Side-chain replacements in a nanobody against Sjogrens syndrome scleroderma autoantigen 1

The target was Sjogrens syndrome scleroderma autoantigen 1 from Thermoprotei.

Target sequence, possibly a single domain: MEAEVDPVKKMAELIKAGAVMLAETCPYPGCGLPLFRLKTGEVVCPVHGRVYLVKTEEEARAVKTSVSLAMTLDRIEERALMEMNAMLSERGEIDPTELIRWLEVVERVRRIKSVIASRPSSTK

Starting nanobody sequence: QLQLVESGGGLVQAGGSMRLSCAASGSIINFAMGWHRQAPGKQRELVAVIMNGRTVYDDSVKGRFTISRDNTKNTVYLQMNSLKVEDTAVYYCMRAMLRGPIIAYWGQGTQVTVSS

The two are predicted to dock like this:
Amino acid sequence: MEAEVDPVKKMAELIKAGAVMLAETCPYPGCGLPLFRLKTGEVVCPVHGRVYLVKTEEEARAVKTSVSLAMTLDRIEERALMEMNAMLSERGEIDPTELIRWLEVVERVRRIKSVIASRPSSTK
Amino acid sequence: QLQLVESGGGLVQAGGSMRLSCAASGSIINFAMGWHRQAPGKQRELVAVIMNGRTVYDDSVKGRFTISRDNTKNTVYLQMNSLKVEDTAVYYCMRAMLRGPIIAYWGQGTQVTVSS
């Protein structure tokens, strides 16, 4: 998918978007690309995506919890989409109330994901 | 609080050898452990990483540097042989979780100075 994208092009896009290149580099073996801090405060590797720089085990646990939640939310959203697609594929009457409840699930999942994604990777 | 404490740095003559140690206050078993360095006025660069028994080295140190770990002591080592003036830098120990989110911890660094 994005594995074939030129890292130099990715870095240029980040700089153009206002990201600041950090002294730290990606910890992924063989990568070594500089990390970038986005205007949102998030830290990313141009190739490997979000990187969390932590100073304490408490920060690390908070990150692990947030990622576990994000994975669960992805599964919920996938299930909701499958359920709605099944409703649309089955002949017969669609219950609008059930459809709306699934849409509300998707909306809440996306709102929570947005909150998780905006958490800073480190604090003072 | 996780602490990564580097030791073993100092002054060494070109051609000499030095061993850096990094003691972690917690387990290193499921983590990538590594060394990065930053020379004055230069970008920090990866030196060596060890994960799951596999090692990766920067081309400039291959054959001269060896990374190893002792899981029972929660310690990672960097054996540096055939040192060159170009190896002069602050060496930082790194501990990273790469399964799931990438979560990285950095030590405070230890100075290595190679004199001619």

Every structure and every judgement of binding below came from computation, and none was measured experimentally.

The first mutant carried M94A in the nanobody's CDR3, where the methionine had rested against target P27. The result was a predicted loss, and the starting design remained the baseline. The mutant could not be placed reliably on the target, but alanine was probably too short to cover the nonpolar proline ring.

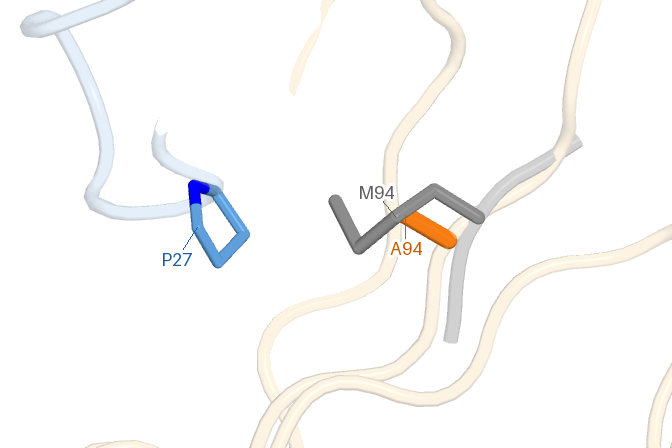
M94A is shown beside target P27, with the old side chain in gray, the new one in orange and the target in blue. Here and below, any dashes link polar atoms that lie close in one sampled model; the description keeps to bonds found in a majority of the models.

V56Y in CDR2 was paired with R99D in CDR3. V56 had only grazed target P29 and G30, and R99 had no consistent partner. The pair was predicted to strengthen binding and became the baseline. Y56 lay against both loop residues, while D99 remained unengaged. Elsewhere, binder L2 met target E57, binder L98 met target P27, and binder Y105 traded its hydrogen bond to target E57 for contact with target K55. The larger ring plausibly covered the loop better, although its effect was not separated from the charge reversal.

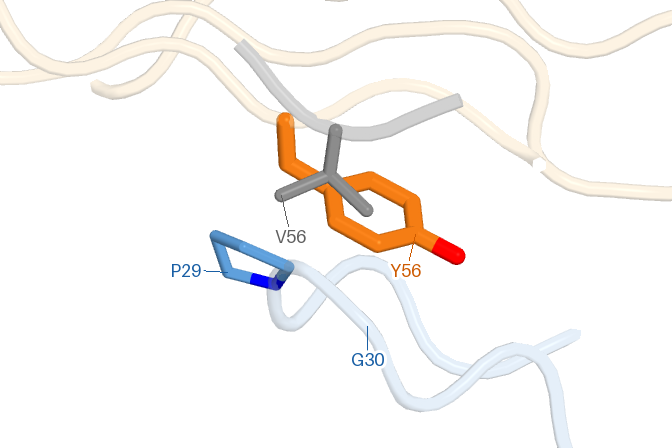
V56Y is shown with target P29 and G30.

Y56F removed the hydroxyl from the ring lying on target P29 and G30. Predicted binding was essentially unchanged, and tyrosine was kept. Phenylalanine touched the same residues, although binder W106 lost contact with target L53. The hydroxyl therefore seemed to contribute little.

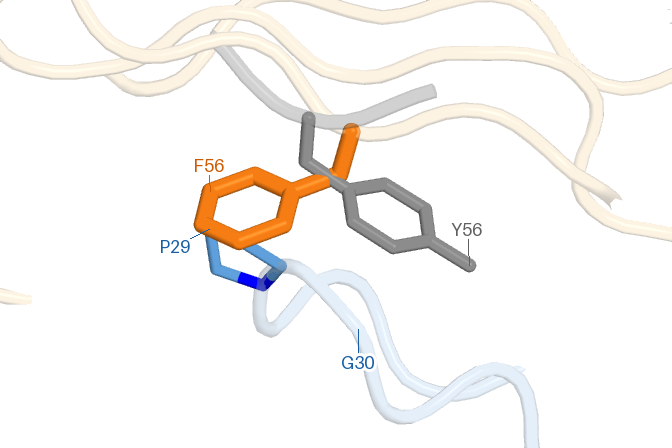
Y56F is shown with target P29 and G30.

I102F altered a CDR3 residue that sat against target P27, H48 and V51 and made a main-chain hydrogen bond with target Y52. It was predicted to weaken binding and was not retained. No dependable model of the complex emerged. The rigid ring may have been too bulky for a space that accommodated branched isoleucine.

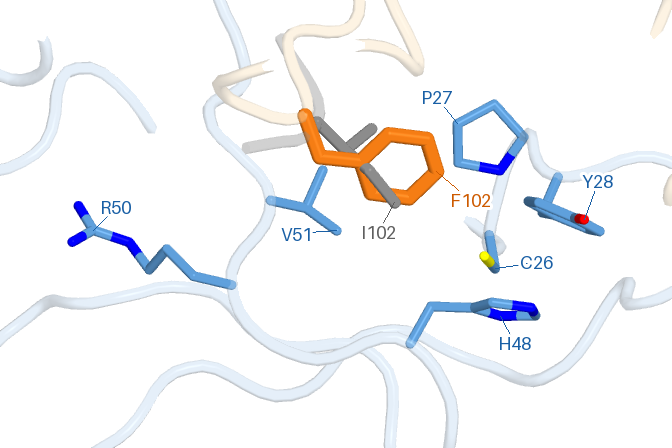
I102F is shown among target P27, H48, V51 and their neighbours.

The adjacent replacement, I103Y, changed a side chain that touched target Y52 and V54 along with A60, V63 and K64 of the target helix. A predicted loss left the baseline as it was. The mutant's position on the target was uncertain, but a large aromatic group plausibly fitted poorly into this mostly nonpolar space between loop and helix.

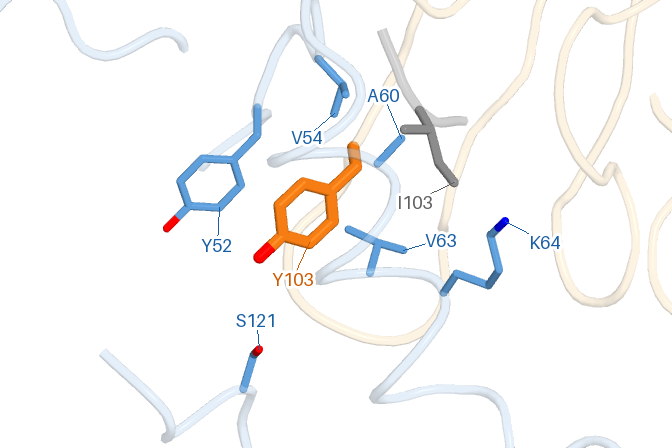
I103Y is shown with target Y52, V54, A60, V63, K64 and S121.

The next mutant combined Y56F with A104R. Binder Y56 had covered target P29 and G30, while A104 in CDR3 had touched target P27 and paired its backbone with target Y52 and V54. The predicted loss was large, and neither replacement was kept. No reliable binding arrangement was found. Since Y56F alone had been neutral, arginine was the likely cause, perhaps because it forced a long, charged chain into the confined space beside the paired backbones.

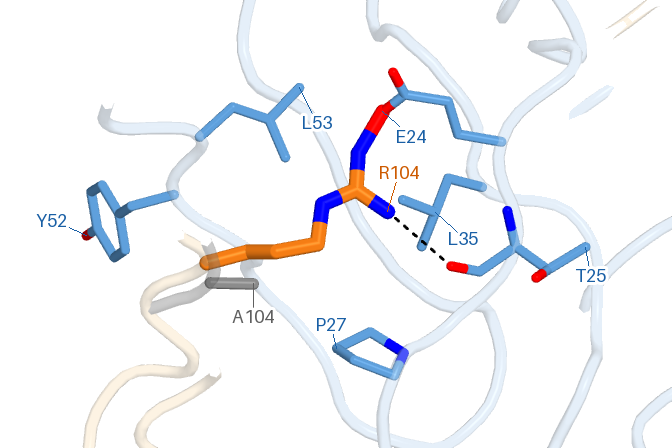
A104R is shown with target E24, T25, P27, L35, Y52 and L53.

M51Y replaced a CDR2 methionine that had no persistent contact with the target. It brought a predicted gain and joined the baseline. The tyrosine reached target P29, while binder L98 lost its contact with target P27. Aromatic faces associate favorably with proline rings, which probably accounted for the benefit.

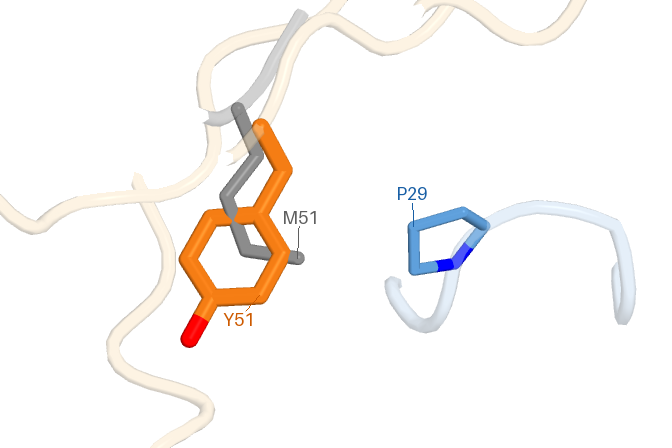
M51Y is shown beside target P29.

P101Q and I102D were introduced together in CDR3. P101 had leaned on target Y52 and V67, and I102 had touched target P27 and V51 while bonding to the backbone of target Y52. This mutant was predicted to weaken binding greatly and was set aside. Its new contacts could not be established. Polar groups would be costly to bury on this surface, and losing proline might have loosened the loop, but the two effects could not be told apart.

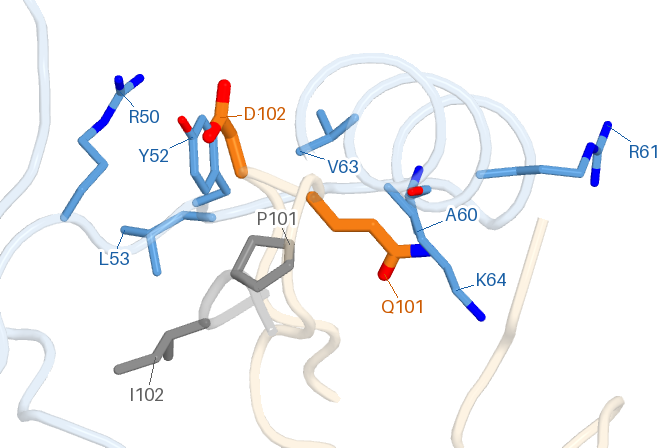
I102D and P101Q are overlaid on the earlier design's pose, near target residues including R50, Y52, V63 and K64.

R95L replaced the CDR3 arginine that formed a salt bridge with E57 in the target helix. The outcome was a predicted loss, so arginine stayed. Leucine found no lasting partner, and a new contact between binder R44 and target E24 apparently did not compensate. Removal of the charge pair was the simplest explanation.

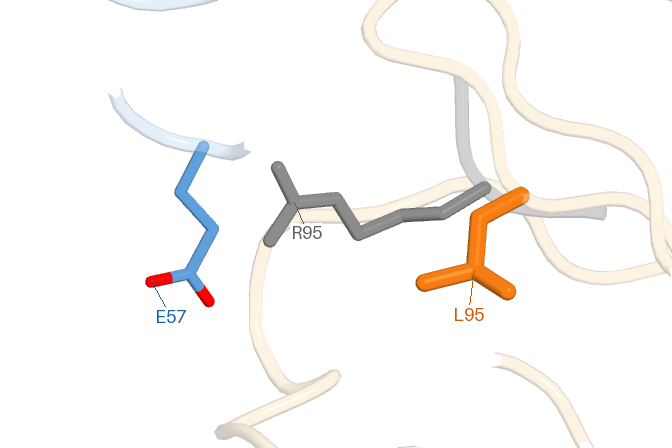
R95L is shown with target E57.

A104V enlarged the alanine that touched target P27 and shared main-chain hydrogen bonds with target Y52 and V54. It was predicted to strengthen binding and was carried forward. Valine had the same partners, so the contacts alone did not explain the gain. Its compact branch may have filled spare room without the length or charge of arginine.

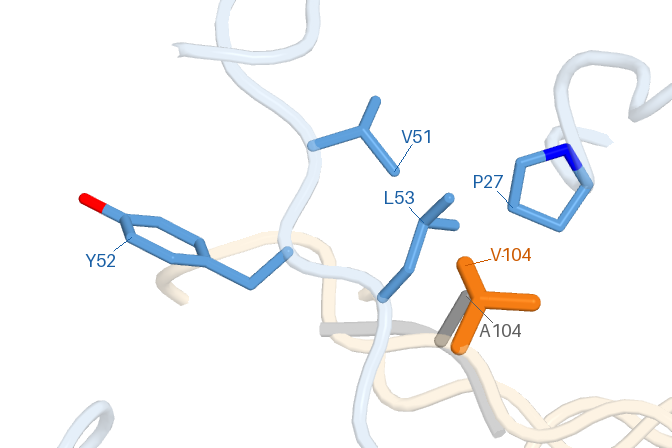
A104V is shown with target P27, V51, Y52 and L53.

F31D in CDR1 accompanied L98V in CDR3. F31 had made no stable contact, whereas L98 had lain against target Y28 and P29. A predicted gain made this mutant the baseline. D31 stayed free of the target, and V98 kept both of leucine's partners. Binder S25 gained a hydrogen bond to target E57, binder Y105 also met that glutamate, and the contact of binder Y51 with target P29, which had lapsed, returned. A small adjustment of the whole interface was plausible, but neither replacement could be credited alone.

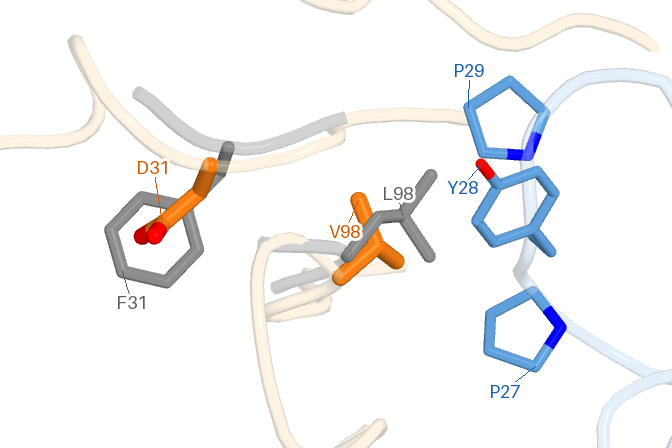
L98V and F31D are shown with target P27, Y28 and P29.

V49L and V98W enlarged two binder valines, the first in CDR2 touching target P29 and the second touching target Y28 and P29. Together they produced a large predicted loss, and both valines were retained. W98 spread across target P27, Y28 and P29, but binder L49 and Y56 no longer held target P29. Framework Q43 also lost its hydrogen bonds to the backbone of target L22 and A23, although binder P101 gained contact with target V63 and binder W106 a backbone bond to target V54. Added bulk at either position may have pushed the nanobody out of its earlier seat.

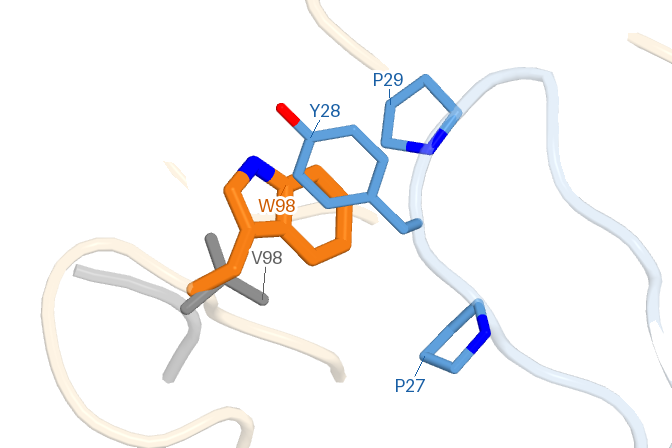
V98W is shown with target P27, Y28 and P29.

With I103F, a ring replaced the isoleucine lodged among target Y52, V54, A60, V63 and K64. The replacement was predicted to weaken binding, and the baseline stood. Phenylalanine kept target Y52, V63 and K64 but lost V54 and A60, and the hydrogen bond from binder S25 to target E57 disappeared. Taken with I103Y, this suggested that ring shape was the difficulty, with or without a hydroxyl.

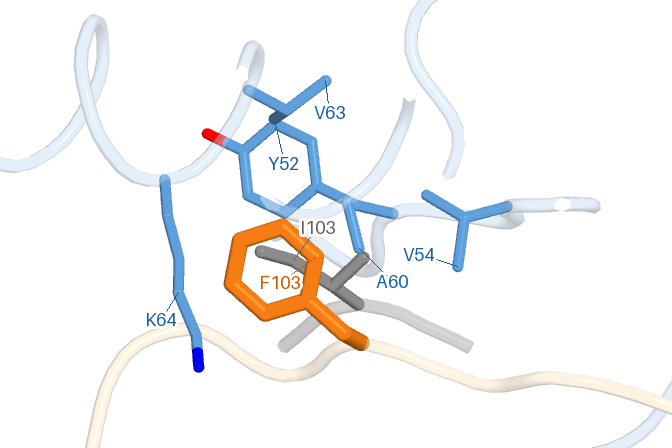
I103F is shown with target Y52, V54, A60, V63 and K64.

I29R placed a charge at a CDR1 position that had no regular partner on the target. It made no appreciable difference to predicted binding and was not adopted. Arginine likewise stayed out of contact, which probably explained the tolerance.

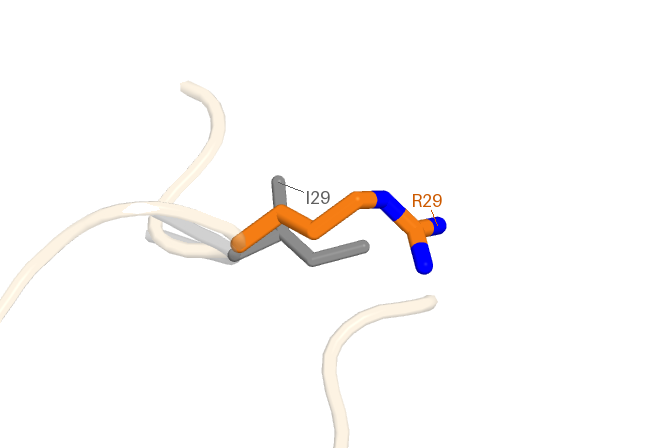
I29R is shown with no target residue near enough to draw.

V104M lengthened a residue that by then touched target P27 and L53 and still paired its backbone with target Y52 and V54. Valine remained in place after a predicted loss. Methionine preserved these contacts, but binder Q43 lost its hydrogen bond to the backbone of target A23. Alongside alanine and arginine, this pointed to a site with room for a short branch but little for a long chain.

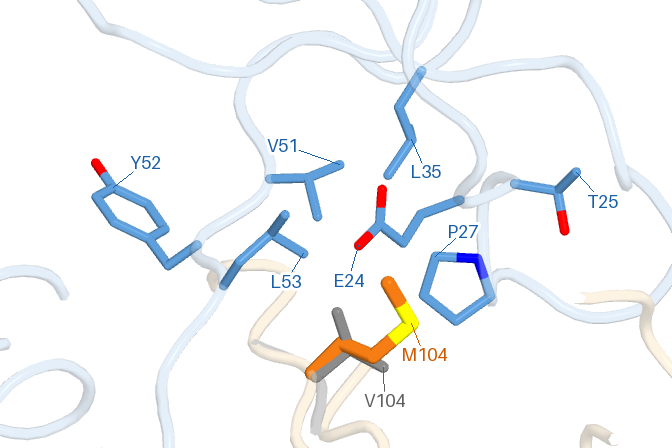
V104M is shown among target P27, Y52, L53 and nearby residues.

Y56W widened the CDR2 ring that covered target P29 and G30. Predicted binding stayed about level, and the baseline kept tyrosine. Tryptophan retained only the contact with target G30. The similar outcomes for all three aromatic residues suggested an open surface that was undemanding about ring shape.

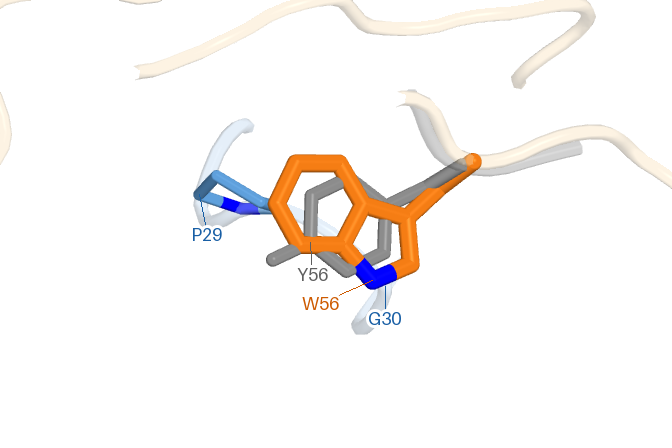
Y56W is shown with target P29 and G30.

Y51E was combined with I102M. Binder Y51 had rested on target P29, and I102 had touched target P27, H48 and V51 beside its backbone bond to target Y52. A large predicted loss followed, and neither replacement was kept. E51 scarcely reached target P29, while M102 exchanged target H48 for Y28 and held its other partners. Binder S25, V98 and Y105 lost their links to target E57, P29 and K55, respectively. A carboxylate was probably a poor cover for proline, and methionine may have shifted CDR3, but neither was tested alone.

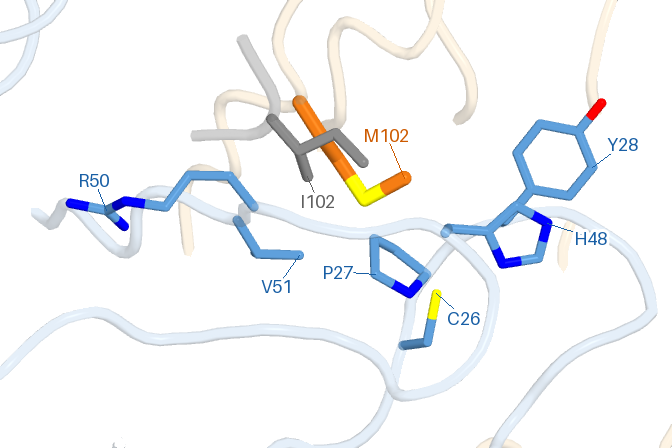
I102M is shown with target C26, P27, Y28, H48, R50 and V51.

The best design overall carried F31D, M51Y, V56Y, L98V, R99D and A104V. It showed a large predicted gain over the start, with moderate confidence in its modelled interface.

Final nanobody sequence: QLQLVESGGGLVQAGGSMRLSCAASGSIINDAMGWHRQAPGKQRELVAVIYNGRTYYDDSVKGRFTISRDNTKNTVYLQMNSLKVEDTAVYYCMRAMVDGPIIVYWGQGTQVTVSS

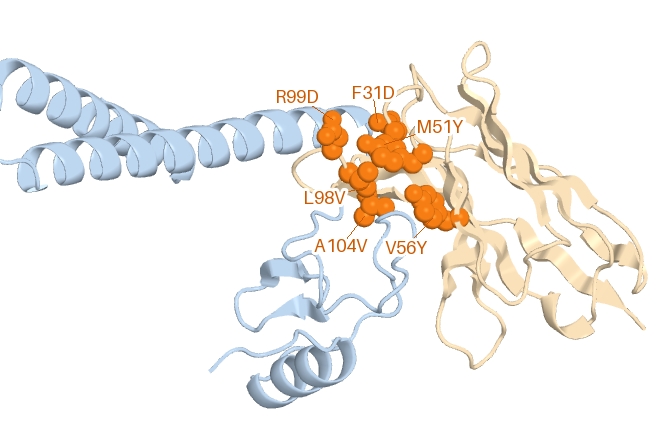
The final complex is shown with the target in pale blue, the nanobody in pale orange and the side chains that differ from the start as orange spheres.

The predictions favored a binder whose CDR3 paired its backbone with target Y52 and V54 and surrounded that pairing with closely fitting nonpolar side chains. These were isoleucine at binder positions 102 and 103 and valine at 104, with P101 alongside. The target loop from P27 to G30 was best covered by binder M94, tyrosine at 51 and an aromatic ring at 56, with valines at 49 and 98. Polar support came from the salt bridge between binder R95 and target E57, and from hydrogen bonds linking framework S25, H36 and Q43 to target E57, T25 and the L22–A23 backbone, respectively.

On the binder, the predictions disfavored aromatic rings at 102 or 103, long side chains at 104, alanine at 94 and removal of the charge at 95. On the less direct evidence of paired replacements, they also disfavored extra bulk at 49 and 98, and polar or acidic substitutes for Y51, P101 and I102.